The surface covered by this antibody Fv lay on two helical stretches of Cmr5, a CRISPR type III-B/RAMP module-associated protein from Fervidobacterium. The stretch near the N-terminus mixed small hydrophobic side chains with charged and polar ones, while the stretch near the C-terminus presented two tyrosines and an isoleucine. All structures and effects on binding described here were predicted by computation, not measured.

The target sequence was: MTELIKKAVECVSEIYRTSSKEDKDKYLSTVKGLCSMIIQNGLYGTILFLKVKEHDKLIDHLDALIEIQTGEKNFSQKVINGTAEQNSKYFKIQYAALEGVKWLRRYADIYLGGEEND

The starting Fv was: VH: EVQLVESGGGLVQPGRSLRLSCTASGFTFSEYDMSWVRQAPGKGLEWVAEILIKSDNYHTEYAESVKGRFTISRDDSKSIVYLQMNSLRTEDTALYYCTRLIDEVSDEYLFEVLYMDVWGKGTTVTVSS VL: DIQMTQSPSSVSASVGDRVTITCRASQSVKYGLNWYQQKPGKAPKLLIYAIDTLESGVPSRFSGSGSGTDFTLTISSLQPEDFASYFCQQSRSVRWTFGGGTKVEME

The predicted pose of the binder on its target:
Amino acid sequence: MTELIKKAVECVSEIYRTSSKEDKDKYLSTVKGLCSMIIQNGLYGTILFLKVKEHDKLIDHLDALIEIQTGEKNFSQKVINGTAEQNSKYFKIQYAALEGVKWLRRYADIYLGGEEND
Amino acid sequence: EVQLVESGGGLVQPGRSLRLSCTASGFTFSEYDMSWVRQAPGKGLEWVAEILIKSDNYHTEYAESVKGRFTISRDDSKSIVYLQMNSLRTEDTALYYCTRLIDEVSDEYLFEVLYMDVWGKGTTVTVSS
Amino acid sequence: DIQMTQSPSSVSASVGDRVTITCRASQSVKYGLNWYQQKPGKAPKLLIYAIDTLESGVPSRFSGSGSGTDFTLTISSLQPEDFASYFCQQSRSVRWTFGGGTKVEME
Repeated sequence: MTELIKKAVECVSEIYRTSSKEDKDKYLSTVKGLCSMIIQNGLYGTILFLKVKEHDKLIDHLDALIEIQTGEKNFSQKVINGTAEQNSKYFKIQYAALEGVKWLRRYADIYLGGEEND
Repeated sequence: EVQLVESGGGLVQPGRSLRLSCTASGFTFSEYDMSWVRQAPGKGLEWVAEILIKSDNYHTEYAESVKGRFTISRDDSKSIVYLQMNSLRTEDTALYYCTRLIDEVSDEYLFEVLYMDVWGKGTTVTVSS
Repeated sequence: DIQMTQSPSSVSASVGDRVTITCRASQSVKYGLNWYQQKPGKAPKLLIYAIDTLESGVPSRFSGSGSGTDFTLTISSLQPEDFASYFCQQSRSVRWTFGGGTKVEME
């Protein structure tokens, strides 16, 4: 639990510290809709969409959140390369992604939301 | 054991250039963000620039007062951070410190905290006609 | 940029006195507030980070407190080695800024 939360803070802090205003806004907007996208389109479709839209940092962050919960490394690369299998392991990975995105969204709102940045 | 040693300071005329170096030892340099802080004679501290690590694409930030004139860079293979100072002005006269930045998530606050835990002795830059 | 207003600019105190230094930010810095000590002719030294966390080796007579925009460094019983300048520093916004400093001097 604490490690998942800390990883989410690390991910958002990277964006906050290194990204332009435009890229911060884009990240925040995408993250806010990410849970719904995963539920509606599945994790596979979501990763492919993020790749097409060139959300590479968000893809990297999603991989990090999956890895810290499941040990699965570079899952997004498996999706992009067409080698990820939809089995019981996949559903554990998708559940982990949803949990990770919950925290990512919360901290994205805190760090990147509006003029307050509080 | 952990040390930062600055060099390259000196007396220069306005409009000229200097390059400062900071050699790090006693830690894995490539894993830490680095910065420069300066202190004009008898004055307070002023943050100058920072450079992040390779996984952050060596992202840099600058104080408004030096942006466009100063360039921070690093060589991870040599454990050195540099400050290239161009178009020097008399107000750049200061003791320049190299610092190590710590970027961590507080267990207590679950929030990112950043601070400068190691400082060098500094190298003096004097810009005078 | 976030402005850091530090007060007082100097304080005369005796060994054993309680010394309080304040730091005010122009906007909330959350937990990104640090304190540094600088003795004459020396480099600054980290004293406290994240409002109230003492750096390793810092005596327990030093404490930090505050939240949001208003922060305090307290020395509960001043010792001879504590005569120095103290600087607060915010690290919430990318362009880190320092307070103007407080010089703690004898009497």

Numbering runs sequentially along each chain and follows no antibody scheme. Binder residues are marked VH or VL, and unmarked residues belong to the target. Each variant was built on, and compared with, the template, meaning the best design up to that point.

The first variant carried VH Glu112→Val in CDR-H3. The glutamate had rested against Ser13 and Tyr111, with a hydrogen bond to the serine and a backbone hydrogen bond to the tyrosine. This variant was predicted to bind far worse. It could not be placed reliably on the target, so its contacts were unknown, but a short nonpolar side chain was probably a poor replacement for a hydrogen-bond acceptor.

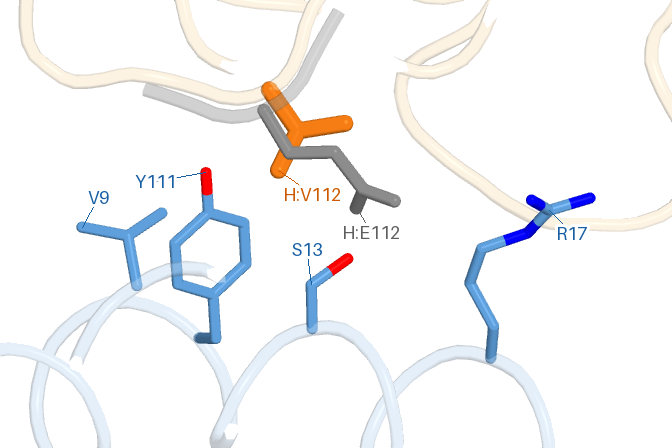
VH Glu112→Val is shown with the old side chain in gray, the new one in orange, and target residues including Ser13, Arg17 and Tyr111 in blue. Each close-up shows one of several predicted models, with close polar atoms joined by dashes; the discussion ignores those that don't recur across predictions.

In CDR-L3, VL Arg92→Phe replaced an arginine that made two hydrogen bonds to Tyr16, one involving the backbone. The variant ranked better and became the template. Phenylalanine kept the backbone bond and lay against Tyr111, which suggested that an aromatic ring suited the space by these two tyrosines better than a flexible, charged chain.

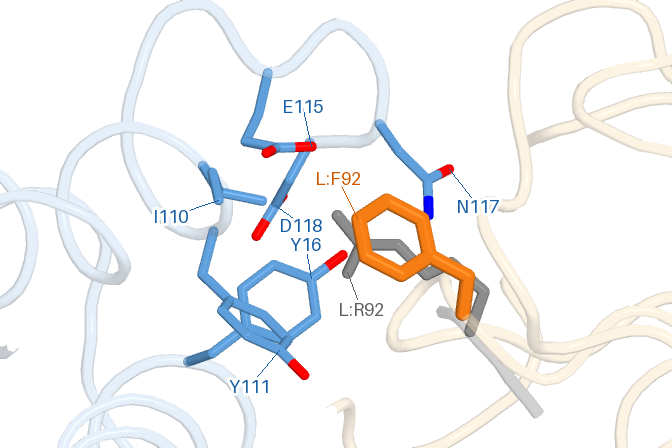
VL Arg92→Phe is shown with target residues including Tyr16, Ile110 and Tyr111.

VH Phe111→Trp enlarged a CDR-H3 ring that sat against Ile110 and Tyr111. The substitution was predicted to weaken binding greatly. No dependable model of the complex emerged; the larger indole may have been too much for a site that accommodated a phenyl ring.

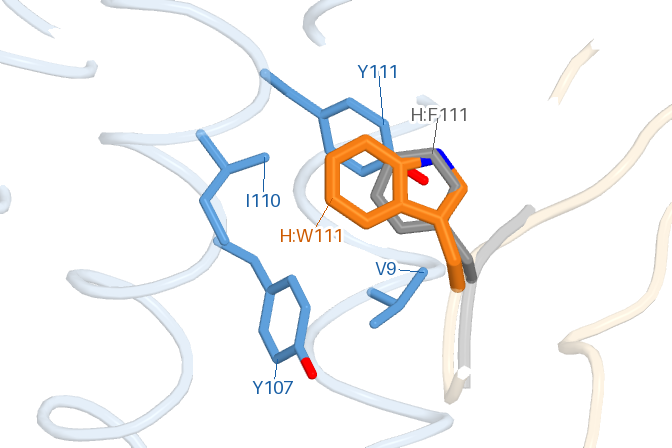
VH Phe111→Trp appears beside the target's Val9, Tyr107, Ile110 and Tyr111.

The next variant combined VH Val105→Trp/VH Phe111→Leu/VH Glu112→Tyr/VL Ser93→Leu. In the template, the valine touched Lys6 and Val9, the phenylalanine Ile110 and Tyr111, and the glutamate Ser13 and Tyr111, while the serine only grazed Tyr16. The combination ranked far worse. Its position on the target was uncertain. Reshaping three contacting CDR-H3 residues at once plausibly spoiled the fit, though no single substitution could be blamed.

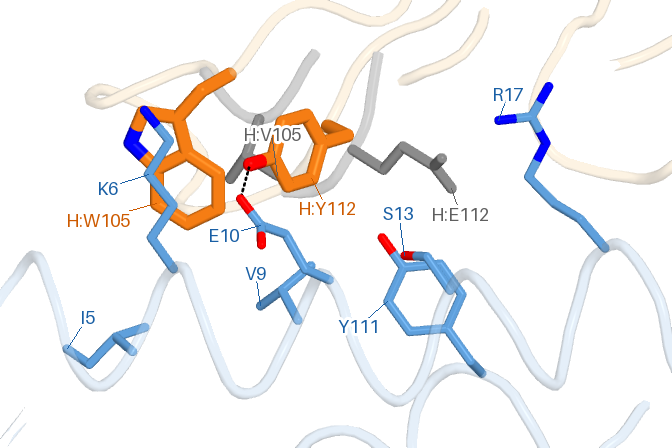
VH Glu112→Tyr and VH Val105→Trp are drawn with target residues including Lys6, Val9, Ser13 and Tyr111.

VL Phe92→Ile exchanged the residue that lay against Tyr111 and shared a backbone hydrogen bond with Tyr16. Much weaker binding was predicted, and no bound arrangement could be assigned with confidence. Hydrophobicity alone thus seemed insufficient here. Phenylalanine and the original arginine both end in flat groups and reach farther than the β-branched isoleucine, which may explain the difference.

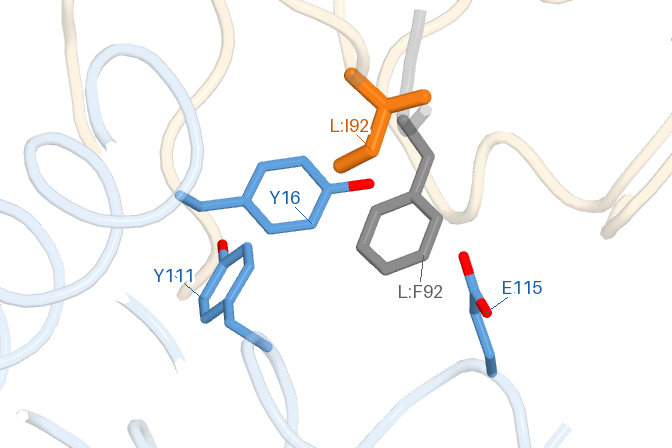
VL Phe92→Ile is shown near the target's Tyr16, Tyr111 and Glu115.

VH Val105→Leu added one carbon to the side chain resting on Lys6 and Val9 and moved its branch point outward. The variant ranked far below the template. With no trustworthy model of its contacts, the cause could only be inferred: this face of the helix may have left little room for anything larger than valine.

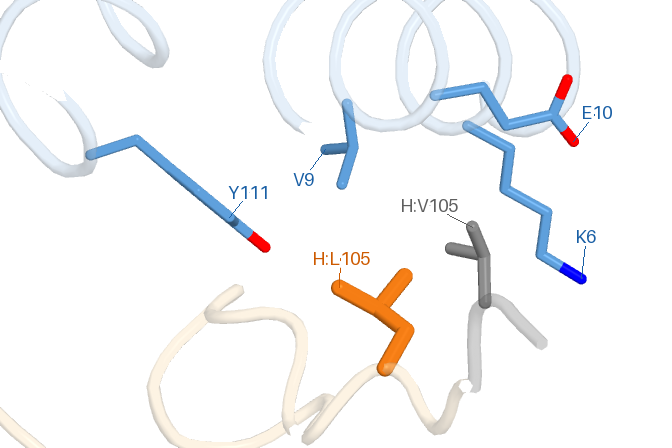
VH Val105→Leu is drawn with the target's Lys6, Val9, Glu10 and Tyr111.

VH Leu101→Val shortened a residue near the start of CDR-H3 that had no lasting contact with the target. This variant was predicted to bind far better and became the template, with VL Phe92 retained. The valine had no lasting contact either, but the partners of Arg17 changed. The arginine lost its salt bridges to VH Asp33 and VH Asp103 and its contact with VH Leu52. It now lay against VH Glu112, paired with that residue's charge, and made backbone hydrogen bonds with VL Ser91, VL Phe92 and VL Ser93. The effect was presumably indirect, perhaps through the way CDR-H3 settled against the rest of the Fv.

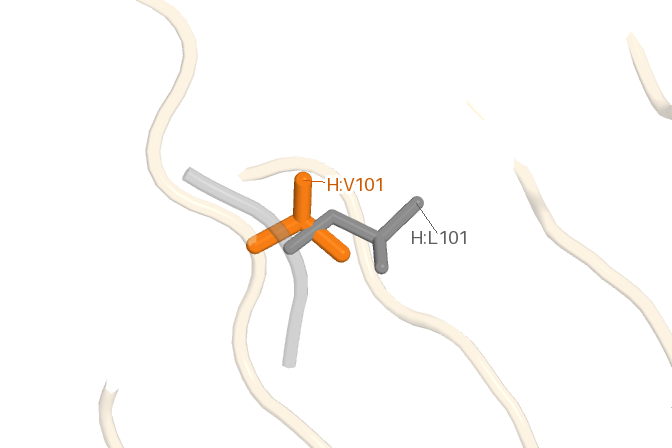
VH Leu101→Val is shown with no target residue close enough to be drawn.

Both chains were altered in VH Val105→Ile/VH Glu112→Val/VL Val94→Asp/VL Trp96→Gln. VH Val105 had touched Lys6 and Val9, and VH Glu112 had engaged Ser13, Arg17 and Tyr111. Both VL residues had brushed Arg17, and VL Val94 also Tyr16. Together the substitutions were predicted to weaken binding severely. The isoleucine additionally reached Glu10, the aspartate grazed Lys24, and the glutamine had no steady partner. Arg17 lost its salt bridge at VH position 112 and its three backbone bonds with CDR-L3, returning to VH Asp33, VH Glu50 and VH Leu52. That reversal was a likely cause, although the share of each substitution was unresolved.

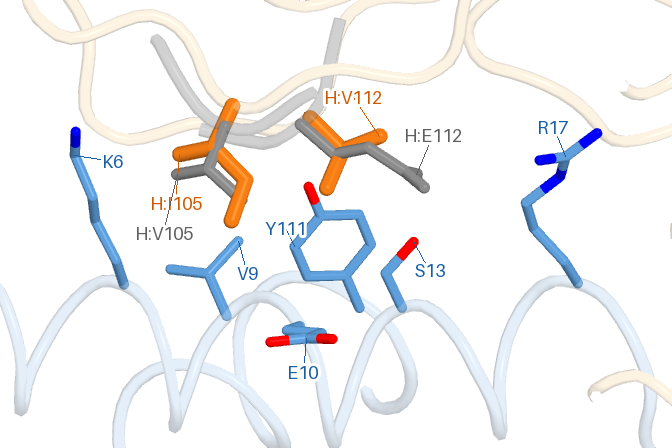
VH Glu112→Val and VH Val105→Ile appear with target residues including Lys6, Val9, Glu10, Ser13 and Arg17.

VL Val94→Pro placed a rigid residue where valine had lightly touched Tyr16 and Arg17. It ranked worse. Proline sat more closely against Tyr16, but Arg17 lost its backbone bond with VL Ser91 and its packing against VH Glu112 while gaining a salt bridge to VH Glu50. The hydrogen bond between VH Glu112 and Ser13 also disappeared. Proline's restricted backbone may have disturbed the loop that received the arginine.

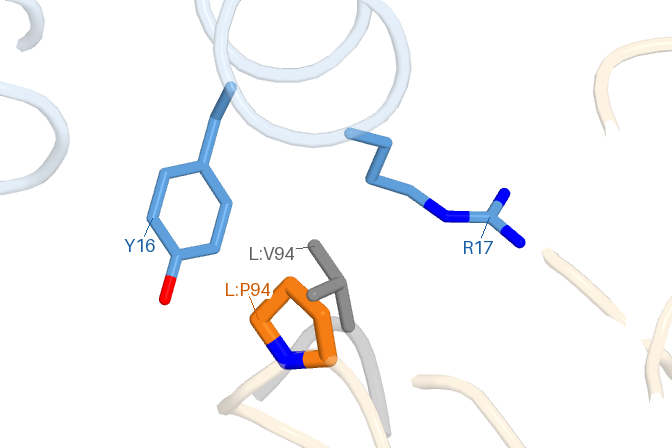
VL Val94→Pro is shown beside the target's Tyr16 and Arg17.

VH Glu112→Tyr, now made alone, replaced the glutamate that formed a salt bridge with Arg17 and hydrogen bonds with Ser13 and, through the backbone, Tyr111. The prediction was for weaker binding. Tyrosine still touched Ser13, kept the backbone bond, and lay against Arg17 with a hydrogen bond to it. Even so, the arginine again exchanged CDR-L3 for VH Asp33, VH Glu50 and VH Leu52. A neutral hydroxyl appeared to be only a partial substitute for the carboxylate.

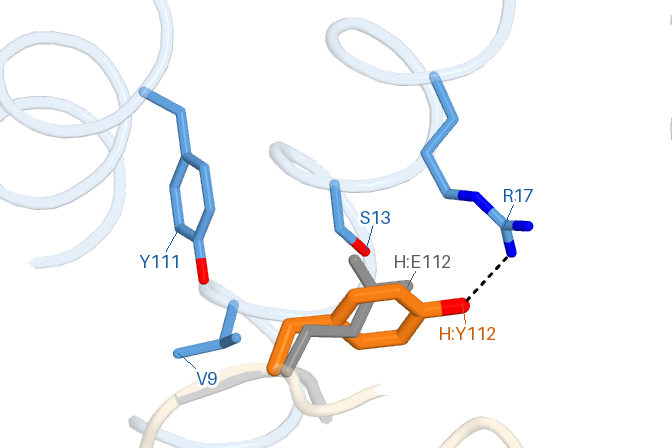
VH Glu112→Tyr is drawn with the target's Val9, Ser13, Arg17 and Tyr111.

Another combination was VH Asp33→Tyr/VH Asp103→Ser/VH Glu108→Lys/VL Trp96→Tyr. None of the three acidic residues had a persistent target contact in the template, and the tryptophan only skimmed Arg17. The variant was predicted to bind better, and all four substitutions passed into the template. The new residues touched the target no more than the old ones had, although VH Asp56 came to rest against Thr18. Direct contacts therefore explained little. Removing two former partners of Arg17 may have favored its place by CDR-L3, but no variant isolated that effect.

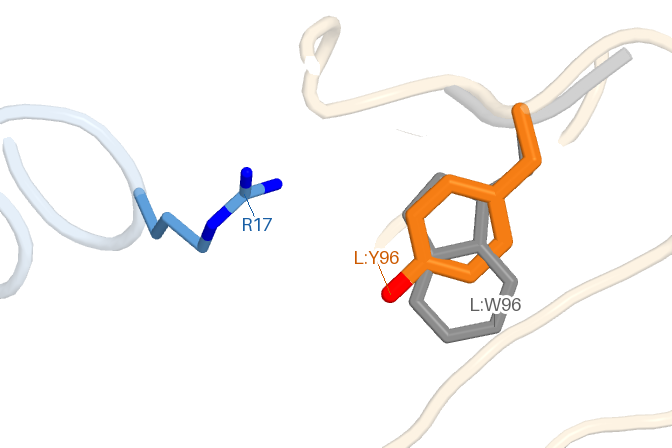
VL Trp96→Tyr is shown with the target's Arg17.

In CDR-L1, VL Lys30→Tyr changed a lysine in marginal contact with Ile110. Predicted binding was essentially unchanged, and the template was kept. The tyrosine lay against Ile110, while VL Phe92 lost the packing it had by then acquired against Tyr16, so gain and loss may have cancelled.

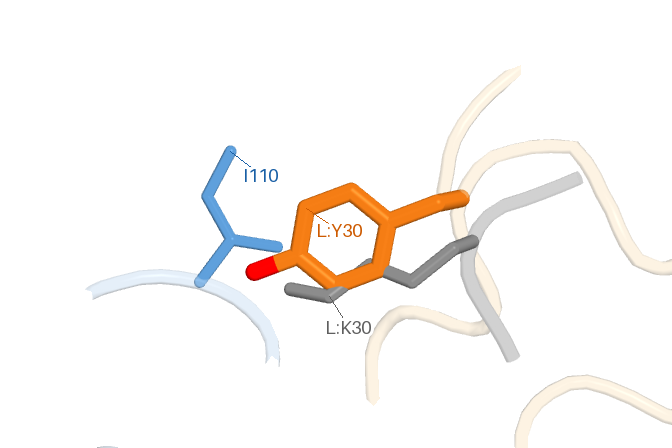
VL Lys30→Tyr appears next to the target's Ile110.

VH Glu112→Trp put a bulky ring in place of the glutamate that touched Ser13, paired with Arg17 and made a backbone bond with Tyr111. This variant ranked far worse. Tryptophan kept contact with all three residues but could form no salt bridge. Arg17 also lost its contact with VH Leu114 and its backbone bond with VL Phe92, and VH Asp56 parted from Thr18. As with valine and tyrosine, the missing charge was the likely problem, perhaps compounded here by bulk.

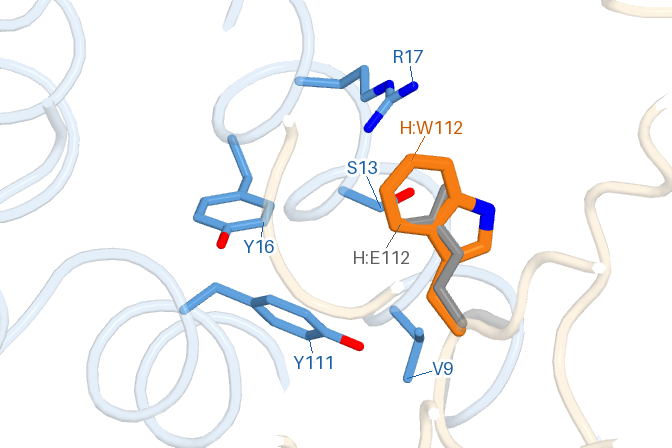
VH Glu112→Trp is drawn with target residues including Ser13, Tyr16, Arg17 and Tyr111.

In CDR-H2, VH Asp56→Asn neutralized a residue that rested on Thr18 and lay near the similarly charged Glu14. The variant ranked about level with the template and was not carried forward. Asparagine made only glancing contact with either residue, so any relief from repulsion may have been offset by looser packing.

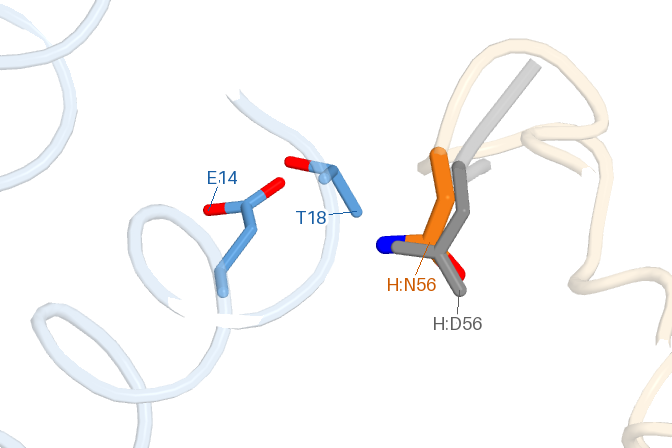
VH Asp56→Asn is shown near the target's Glu14 and Thr18.

VH Tyr32→Ser/VH Tyr33→Asp/VH Asp107→Glu/VL Val94→Pro involved three loops. The two CDR-H1 tyrosines had no steady target contact, VH Asp107 formed a salt bridge with Lys6, and VL Val94 now sat against Tyr16 and Arg17. The variant was predicted to bind much worse. VH Glu107 preserved the bridge, while neither the serine nor the proline held a contact. Arg17 paired with VH Asp33 and VH Glu50 and leaned on VH Leu52, losing its links to VH Glu112 and VL Ser91. The restored aspartate and the proline could both have encouraged this shift, but their effects were not separable.

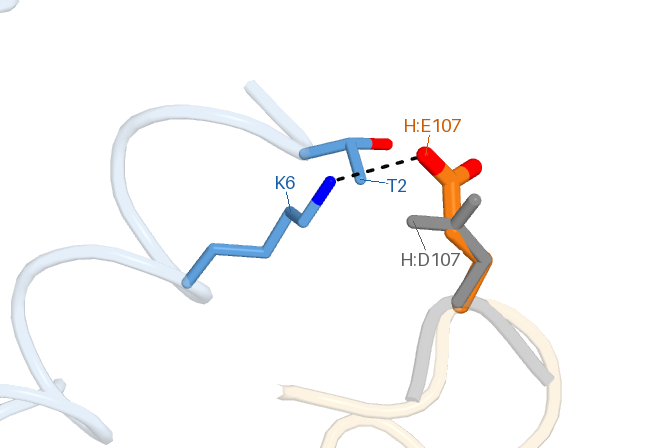
VH Asp107→Glu is drawn with the target's Thr2 and Lys6.

The best design overall carried VH Asp33→Tyr/VH Leu101→Val/VH Asp103→Ser/VH Glu108→Lys/VL Arg92→Phe/VL Trp96→Tyr. It ranked far better than the starting Fv, and its interface was modelled with confidence.

Its sequence was: VH: EVQLVESGGGLVQPGRSLRLSCTASGFTFSEYYMSWVRQAPGKGLEWVAEILIKSDNYHTEYAESVKGRFTISRDDSKSIVYLQMNSLRTEDTALYYCTRVISEVSDKYLFEVLYMDVWGKGTTVTVSS VL: DIQMTQSPSSVSASVGDRVTITCRASQSVKYGLNWYQQKPGKAPKLLIYAIDTLESGVPSRFSGSGSGTDFTLTISSLQPEDFASYFCQQSFSVRYTFGGGTKVEME

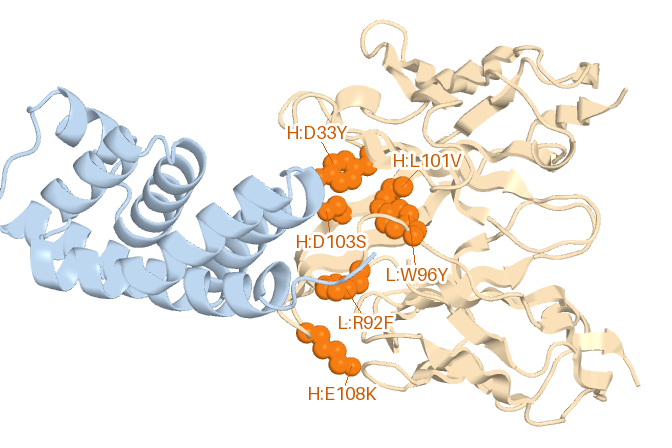
The whole final complex is shown with the target in pale blue, the binder in pale orange, and the side chains that differ from the start as orange spheres.

The predictions favored a binder that held Arg17 between a glutamate at VH 112 and backbone hydrogen bonds at VL 91 to 93, with VH Leu114 and VL Val94 alongside. They preferred valine to leucine at VH 101, away from the contact surface, and a phenylalanine at VL 92 against Tyr16 and Tyr111. CDR-H3 carried most of the remaining interface, with a compact valine at VH 105 on Lys6 and Val9 and a phenylalanine at VH 111 on Tyr107, Ile110 and Tyr111. VH Asp107 paired with Lys6 and VH Leu110 rested on Ile5, although neither was varied alone.

The predictions argued against larger side chains at VH 105 and VH 111, uncharged replacements at VH 112, isoleucine at VL 92 and proline at VL 94. Once Arg17 lay by CDR-L3, every variant that drew it back toward VH Asp33 or VH Glu50 ranked worse, so the choice of partners for this arginine seemed to matter more than adding salt bridges to it.